Mutating a minibinder against a sugar phosphate isomerase/epimerase

Target, a sugar phosphate isomerase/epimerase from Pseudomonadota (possibly one domain of it): MRLSLCNEVLQPFDLARQCAFAKAVGYDGLEIAPFTLSEAPHRLSAAEIAAARRTVEDHGLAVTGLHWLLVTPPGLSVTSPDAAVRARTRDVLLGLLDLAAGLGARVMVHGSPAQRRPVGDQSHDDAWMRARDLFASLAPEAGARGLTYCLEPLAPPDNIFIETTPRRPGWSRRSAIRPSGP

Starting binder: MIKVEVERDDNGDIVSIKITIELEDGRSKTIERRREGDDDILSEEQLEEILDLAEEFAELSNQSFMFEDPNEDPVMLDAKDGKLVGVRKRKKQ

Structure prediction before any mutation:
Amino acid sequence: MRLSLCNEVLQPFDLARQCAFAKAVGYDGLEIAPFTLSEAPHRLSAAEIAAARRTVEDHGLAVTGLHWLLVTPPGLSVTSPDAAVRARTRDVLLGLLDLAAGLGARVMVHGSPAQRRPVGDQSHDDAWMRARDLFASLAPEAGARGLTYCLEPLAPPDNIFIETTPRRPGWSRRSAIRPSGP
Amino acid sequence: MIKVEVERDDNGDIVSIKITIELEDGRSKTIERRREGDDDILSEEQLEEILDLAEEFAELSNQSFMFEDPNEDPVMLDAKDGKLVGVRKRKKQ
Repeated sequence: MRLSLCNEVLQPFDLARQCAFAKAVGYDGLEIAPFTLSEAPHRLSAAEIAAARRTVEDHGLAVTGLHWLLVTPPGLSVTSPDAAVRARTRDVLLGLLDLAAGLGARVMVHGSPAQRRPVGDQSHDDAWMRARDLFASLAPEAGARGLTYCLEPLAPPDNIFIETTPRRPGWSRRSAIRPSGP
Repeated sequence: MIKVEVERDDNGDIVSIKITIELEDGRSKTIERRREGDDDILSEEQLEEILDLAEEFAELSNQSFMFEDPNEDPVMLDAKDGKLVGVRKRKKQ
């Protein structure tokens, strides 16, 4: 069983130190939160992506996936009643699929609860339809890049970085950060 | 604060390590590894590397560092101006 660490748990560290820590504890990979890499992670260049991948792989680790996807840039929502916001959000997610593929990841885990909550006065049904339509449109794009797109259930308020059952074939997550919203 | 806690079996081998980071908003982050089966999870050299990194993390975060090992008295070092006050005694093998 290979172990993967969510990198944002070590945010004061740069990526190289995060890798050193993960390796020393006995992890085999990192699951990367895109906001730790950039305020606009969907616009990272191929050279920047390759450098990040090289840093991880030089420590004997692999990038296993992305998670906590829509923290940066700000103003994103998969449920927004504003079609322009949903379109921009989808464009960011497409860029994150390219980021994941360039890092060598196989999985995208959507667990950004602030960007998944209903916005405005819309009904829960309308919010569900908007989110479902957007995710349905992304599934083929993820598949074309060899990626699995997962929706993670929203965590309890005391989301502890606890290693649980494997979430991916041959990989296990041994920690998570509880997302915090304003 | 960053806190490193180890558990050992009757032979003195490390069977678990738990690293807790307390955030300013009262939440905590936990990194935990526990032995599954008979394999050791960490050597003493790997533990020292983790402790060195945890001390560096505490300094970067201007937070205290704590270490608990059942075979030793607890260690607590406070950070002041981005540096830990005091040092832990390094154990020789």

All structures and mutation effects here are computed predictions, not measurements.

Candidate 1 makes T30→M and L53→Y in the binder. T30 grazes target S175, while L53, in the first helix, rests against target F13, A20 and F21. What does this pair do to affinity?

Prediction: Nothing meaningful, so the starting design stays. M30 finds no lasting partner. Y53 keeps target A20 and F21 and trades F13 for R17 and A24, while binder Q46 gains a hydrogen bond to the target's V25 backbone. Gains and losses may cancel.

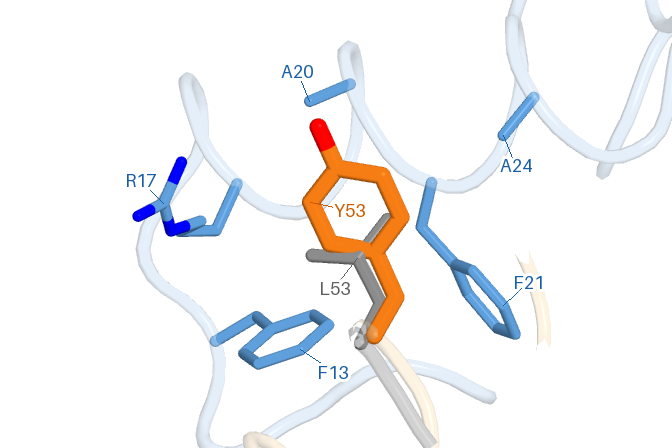
L53→Y, with the old side chain gray, the new one orange, and target F13, R17, A20, F21 and A24 blue. Throughout, dashed lines are the polar contacts of just the one model drawn; the text counts only contacts that most of the models share.

Candidate 2 makes T30→Y alone, at the third-strand position that grazes target S175. Does it help or harm binding?

Prediction: Neither, really, and it is not kept. Y30 only skims target S175, A176 and R178, and binder K29 loses target I177. The ring probably buries too little surface to matter.

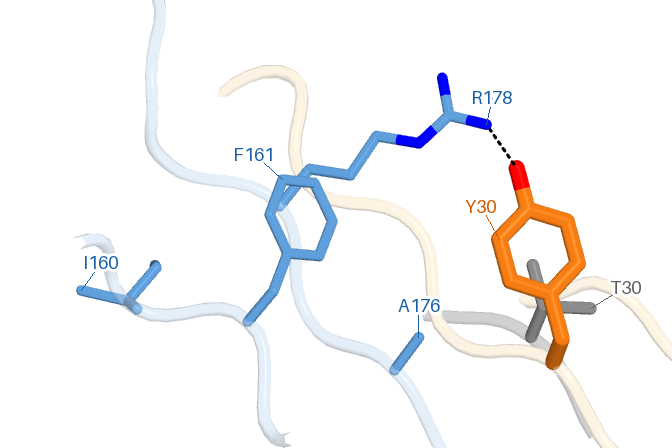
T30→Y beside target I160, F161, A176 and R178.

Candidate 3 makes I21→V in the binder's second strand, where isoleucine lightly touches target V9 and L10. Does binding get worse or better?

Prediction: Worse, most likely, so it is dropped. V21 has no consistent target contact, and binder K29 loses its hydrogen bond to the target's E8 backbone. Removing a methyl group may loosen the packing beneath the binding face.

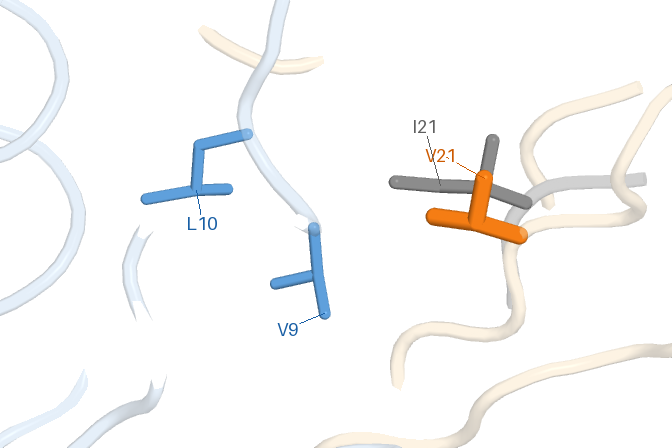
I21→V near target V9 and L10.

Candidate 4 combines L53→I and S61→Y. Binder L53 lies against target F13, A20 and F21, and S61 brushes target P12. Would the binder bind better or worse?

Prediction: Much worse, and both are discarded. I53 keeps the same partners, and Y61 lies against target P12 and F13, hydrogen bonding to their backbone. However, binder E56 loses target F13, F57 loses target L10, and K29 loses its bond to target E8. The bulky tyrosine may unseat the helix, or the β-branched isoleucine may suit it poorly.

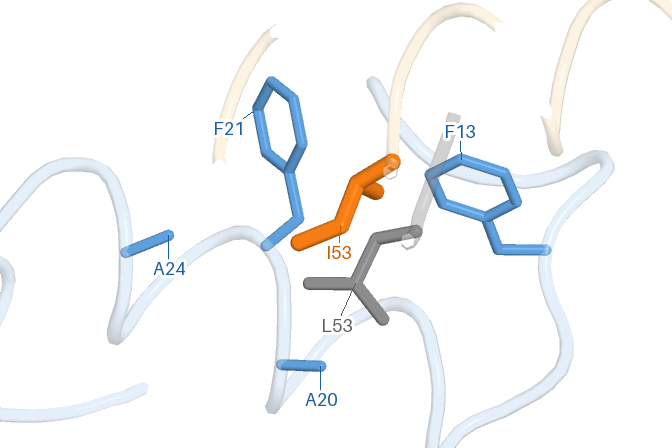
L53→I with target F13, A20, F21 and A24.

Candidate 5 makes F57→L and A79→P. Binder F57 sits in the first helix against target L10, P12 and F13, while fifth-strand A79 has no regular partner. What happens to affinity?

Prediction: It rises, making this the best design so far. L57 keeps target L10 and F13 but gives up P12, and P79 makes no lasting contact. Leucine may fit this hydrophobic spot more easily, though proline could contribute through the fold. The bond from binder K29 to target E8 disappears here too, so it seems dispensable.

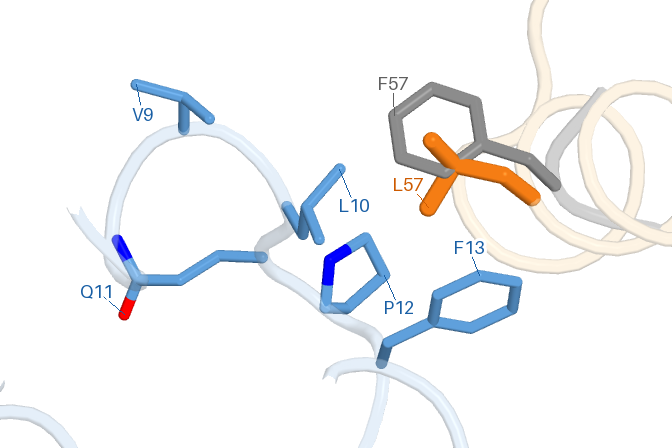
F57→L beside target V9, L10, Q11, P12 and F13.

Candidate 6 adds G26→L, Q46→Y, E56→D and L60→F. Binder G26 hydrogen bonds through its backbone to target S180, and Q46 bonds to the target's A24 backbone. E56 and L60 both meet target F13, and E56 forms a salt bridge with target R17. Do these mutations help or harm binding?

Prediction: They harm it greatly, and none is kept. L26 loses target S180, and the shorter D56 retains F13 but loses the salt bridge. Y46 keeps the A24 bond, and F60 spreads over target P12, F13 and R17. The binder repositions, with its I50 leaving target V25. The lost polar interactions may matter, but no single mutation can be blamed.

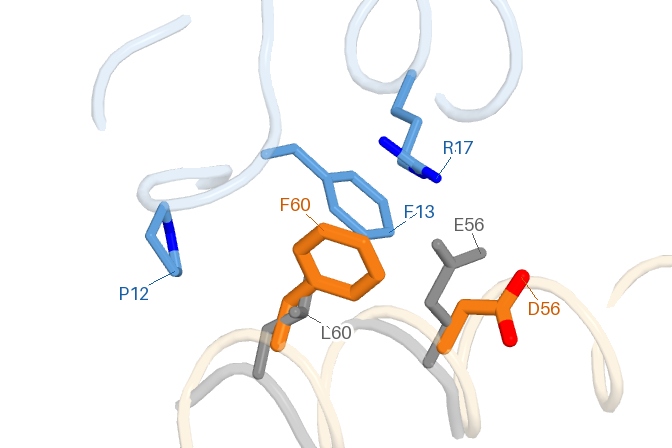
L60→F and E56→D with target P12, F13 and R17.

Candidate 7 makes K29→V in the binder's third strand, where lysine lies against target V9 and I177. Does binding get worse or better?

Prediction: Better, most likely, and this becomes the best design so far. V29 keeps both partners, and binder L23 now reaches target V9, although binder R33 loses its hold on target V25. Valine favors strands and probably suits these nonpolar neighbors better than a flexible, charged lysine.

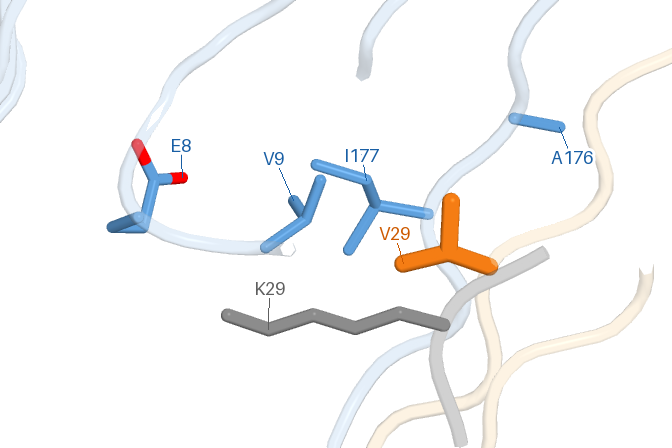
K29→V among target E8, V9, A176 and I177.

Candidate 8 makes I19→L in the binder's second strand, where isoleucine meets target F21 and V25. Would the binder bind better or worse?

Prediction: Worse, apparently, so I19 stays. L19 keeps target F21 but loses V25. The side chains are the same size, suggesting that isoleucine's branching better fits the strand and this patch.

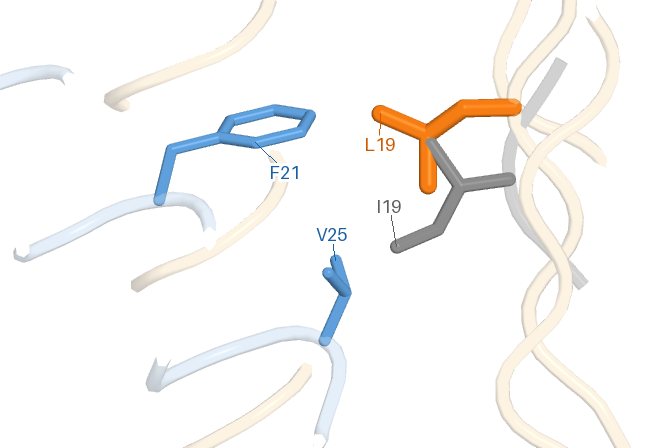
I19→L with target F21 and V25.

Candidate 9 makes D40→G and G86→L, at binder loop positions that have no regular target partner. What does that do to affinity?

Prediction: Lowers it, and both are dropped. Neither new residue engages the target, and binder R33 even regains its hydrogen bond to the target's V25 backbone. The contacts do not explain the decline, which might come from altered loop conformations.

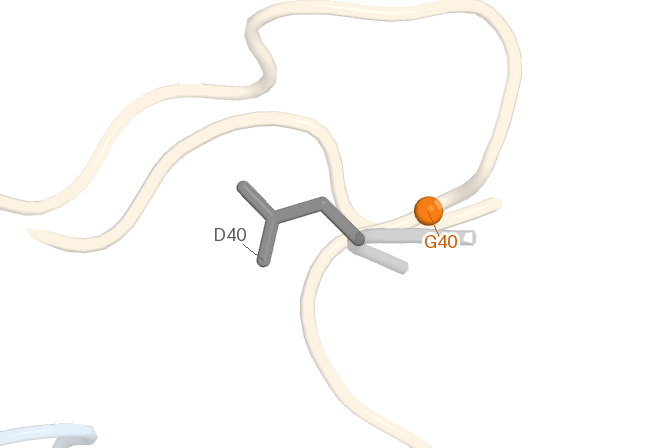
D40→G, with the old binder laid onto the new pose and no target residue close enough to draw.

Candidate 10 makes S28→T, R33→L, Q46→N and E59→K. In the binder's third strand, S28 brushes target R178, and R33 now only skims target A24, V25 and G26. Helix residues Q46 and E59 have no dependable partner in this design. Does the set help or harm binding?

Prediction: It helps, and all four enter the best design so far. L33 settles against target V25, and N46 hydrogen bonds to the target's A24 backbone. T28 grazes target A176, I177 and R178, K59 stays unengaged, and binder I19 loses target F21. L33 and N46 are plausible contributors, but their effects are not separated here.

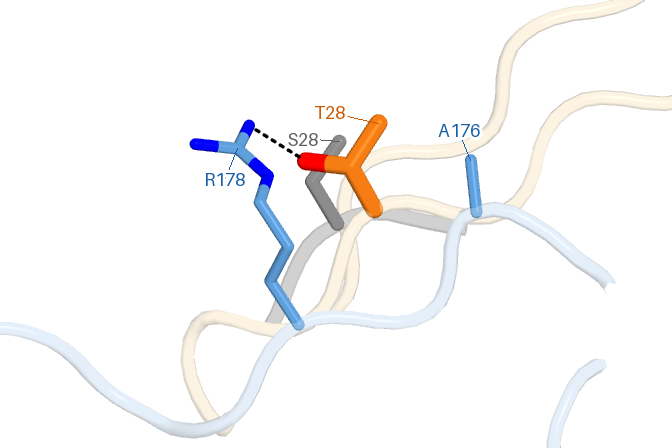
S28→T near target A176 and R178.

Candidate 11 combines N46→I and L53→Y. Binder N46 bonds to the target's A24 backbone, and L53 rests against target F13, A20 and F21. Does binding get worse or better?

Prediction: Worse, most likely, so neither is kept. I46 has no polar side chain for that bond and only grazes target A24, which binder I50 also loses. Y53 keeps leucine's partners and adds target R17 and A24. Since a pair including Y53 was neutral earlier, suspicion falls on I46, though the surrounding sequence has changed.

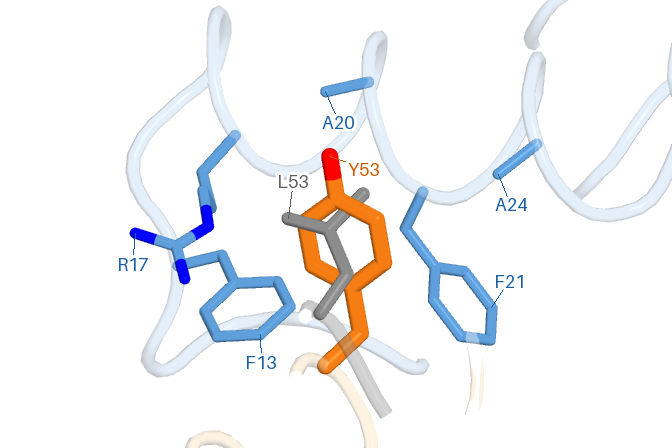
L53→Y against target F13, R17, A20, F21 and A24.

Candidate 12 makes T28→Y and I41→Y. Binder T28 lightly touches target A176, I177 and R178, and loop residue I41 skims target A24, V25 and G26. Would the binder bind better or worse?

Prediction: Neither, it should be similar, and the pair is left out. Y28 makes only glancing contacts, while Y41 rests on target G26. Binder I21 gains target F21, but binder R27 loses its salt bridge with target E8, perhaps offsetting the added packing.

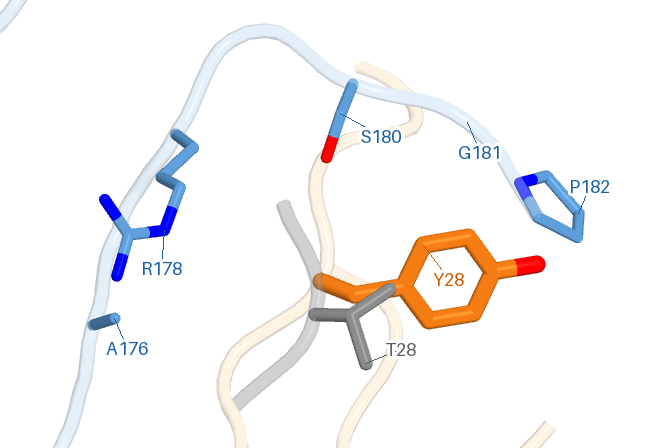
T28→Y near target A176, R178, S180, G181 and P182.

Candidate 13 makes L33→K, E36→D, L57→I and L60→G. Binder L33 meets target V25, L57 meets target L10 and F13, and L60 covers target P12 and F13. Loop residue E36 has no regular partner. What do these mutations do to affinity?

Prediction: Lower it sharply, and all are discarded. K33 still meets target V25, and D36 stays unengaged. I57 loses target L10, while G60 loses F13 and merely brushes P12. Target F21 passes from binder I31 to I19. Thinner hydrophobic packing and a helix-weakening glycine are likely causes, though neither is isolated.

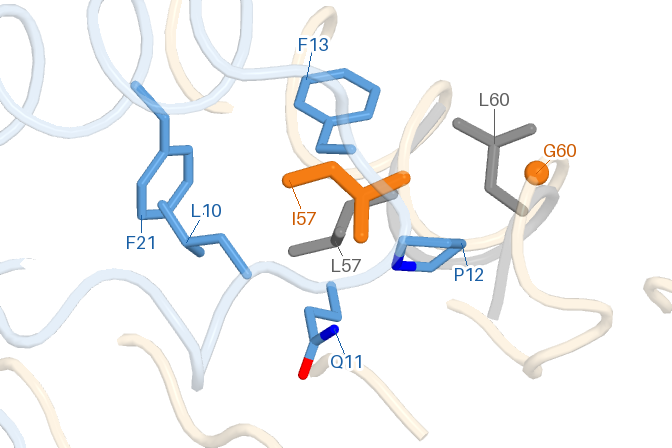
L57→I and L60→G with target L10, Q11, P12, F13 and F21.

Candidate 14 makes E32→Y in the binder's third strand, where glutamate has no consistent target contact. Does it help or harm binding?

Prediction: Neither, really, so E32 stays. Y32 finds no lasting partner either, and binder I31 loses target Y27 at no evident cost. Position 32 appears to lie outside the binding face.

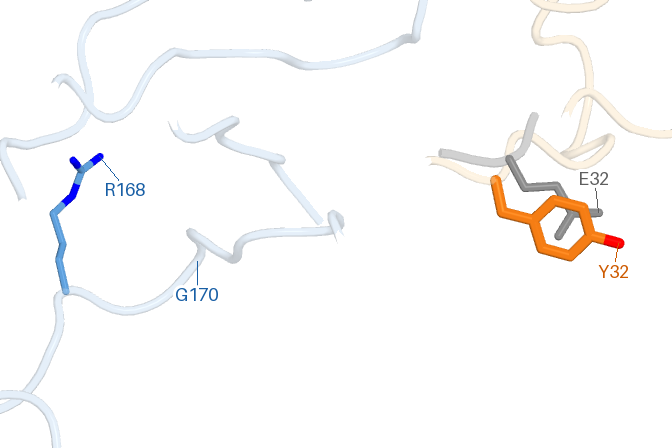
E32→Y near target R168 and G170.

Candidate 15 makes L33→D, replacing the binder leucine that rests against target V25. Does binding get worse or better?

Prediction: Worse, most likely, so L33 stays. D33 hardly reaches target V25, and the binder moves, its I41 gaining target G26 and its I31 losing target F21. A short, charged side chain probably covers this nonpolar spot poorly.

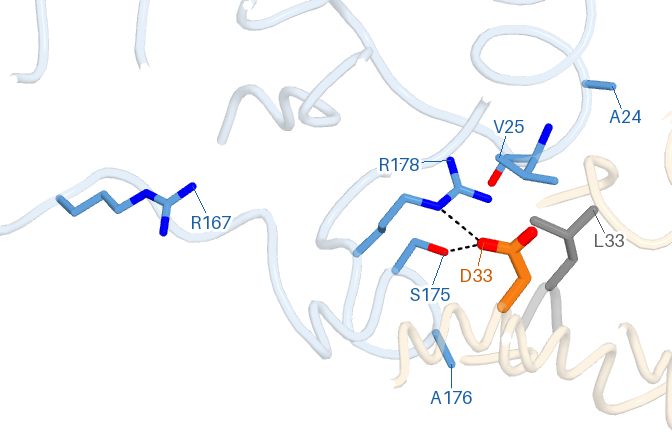
L33→D with target A24, V25, R167, S175, A176 and R178.

The overall best is candidate 10, which carries S28→T, K29→V, R33→L, Q46→N, F57→L, E59→K and A79→P. It is predicted to bind far better than the starting design, with a confidently modelled interface.

Final binder: MIKVEVERDDNGDIVSIKITIELEDGRTVTIELRREGDDDILSEENLEEILDLAEELAKLSNQSFMFEDPNEDPVMLDPKDGKLVGVRKRKKQ

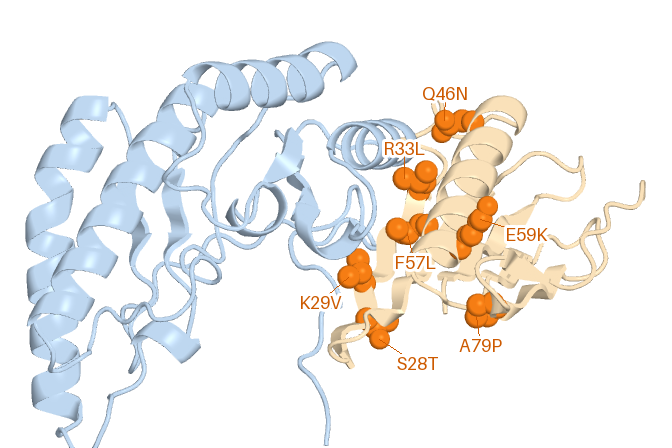
The final complex, with the target pale blue, the binder pale orange, and side chains that differ from the start as orange spheres.

For this target, the predictions favor a mostly aliphatic binding face. On the binder's helix, leucines at 53, 57 and 60 surround target F13, and I50 meets target A24 and V25. On its strands, L23 and V29 cover target V9, V29 also meets I177, and I31 and L33 cover target V25, with I31 reaching F21 and Y27. Isoleucine is favored at binder positions 19 and 21, despite their modest direct contact.

The favored design also has polar anchors: binder R27 pairs with target E8, E56 pairs with target R17, and N46 hydrogen bonds to the target's A24 backbone.

The predictions argue against aspartate at binder position 33. More tentatively, since these mutations came in groups, they disfavor shortening E56, removing the polar group at 46, putting isoleucine at 53 or 57, and placing glycine at 60 or aromatic rings at 60 or 61. Tyrosines at peripheral positions 28, 30, 32 and 41 bring no predicted gain.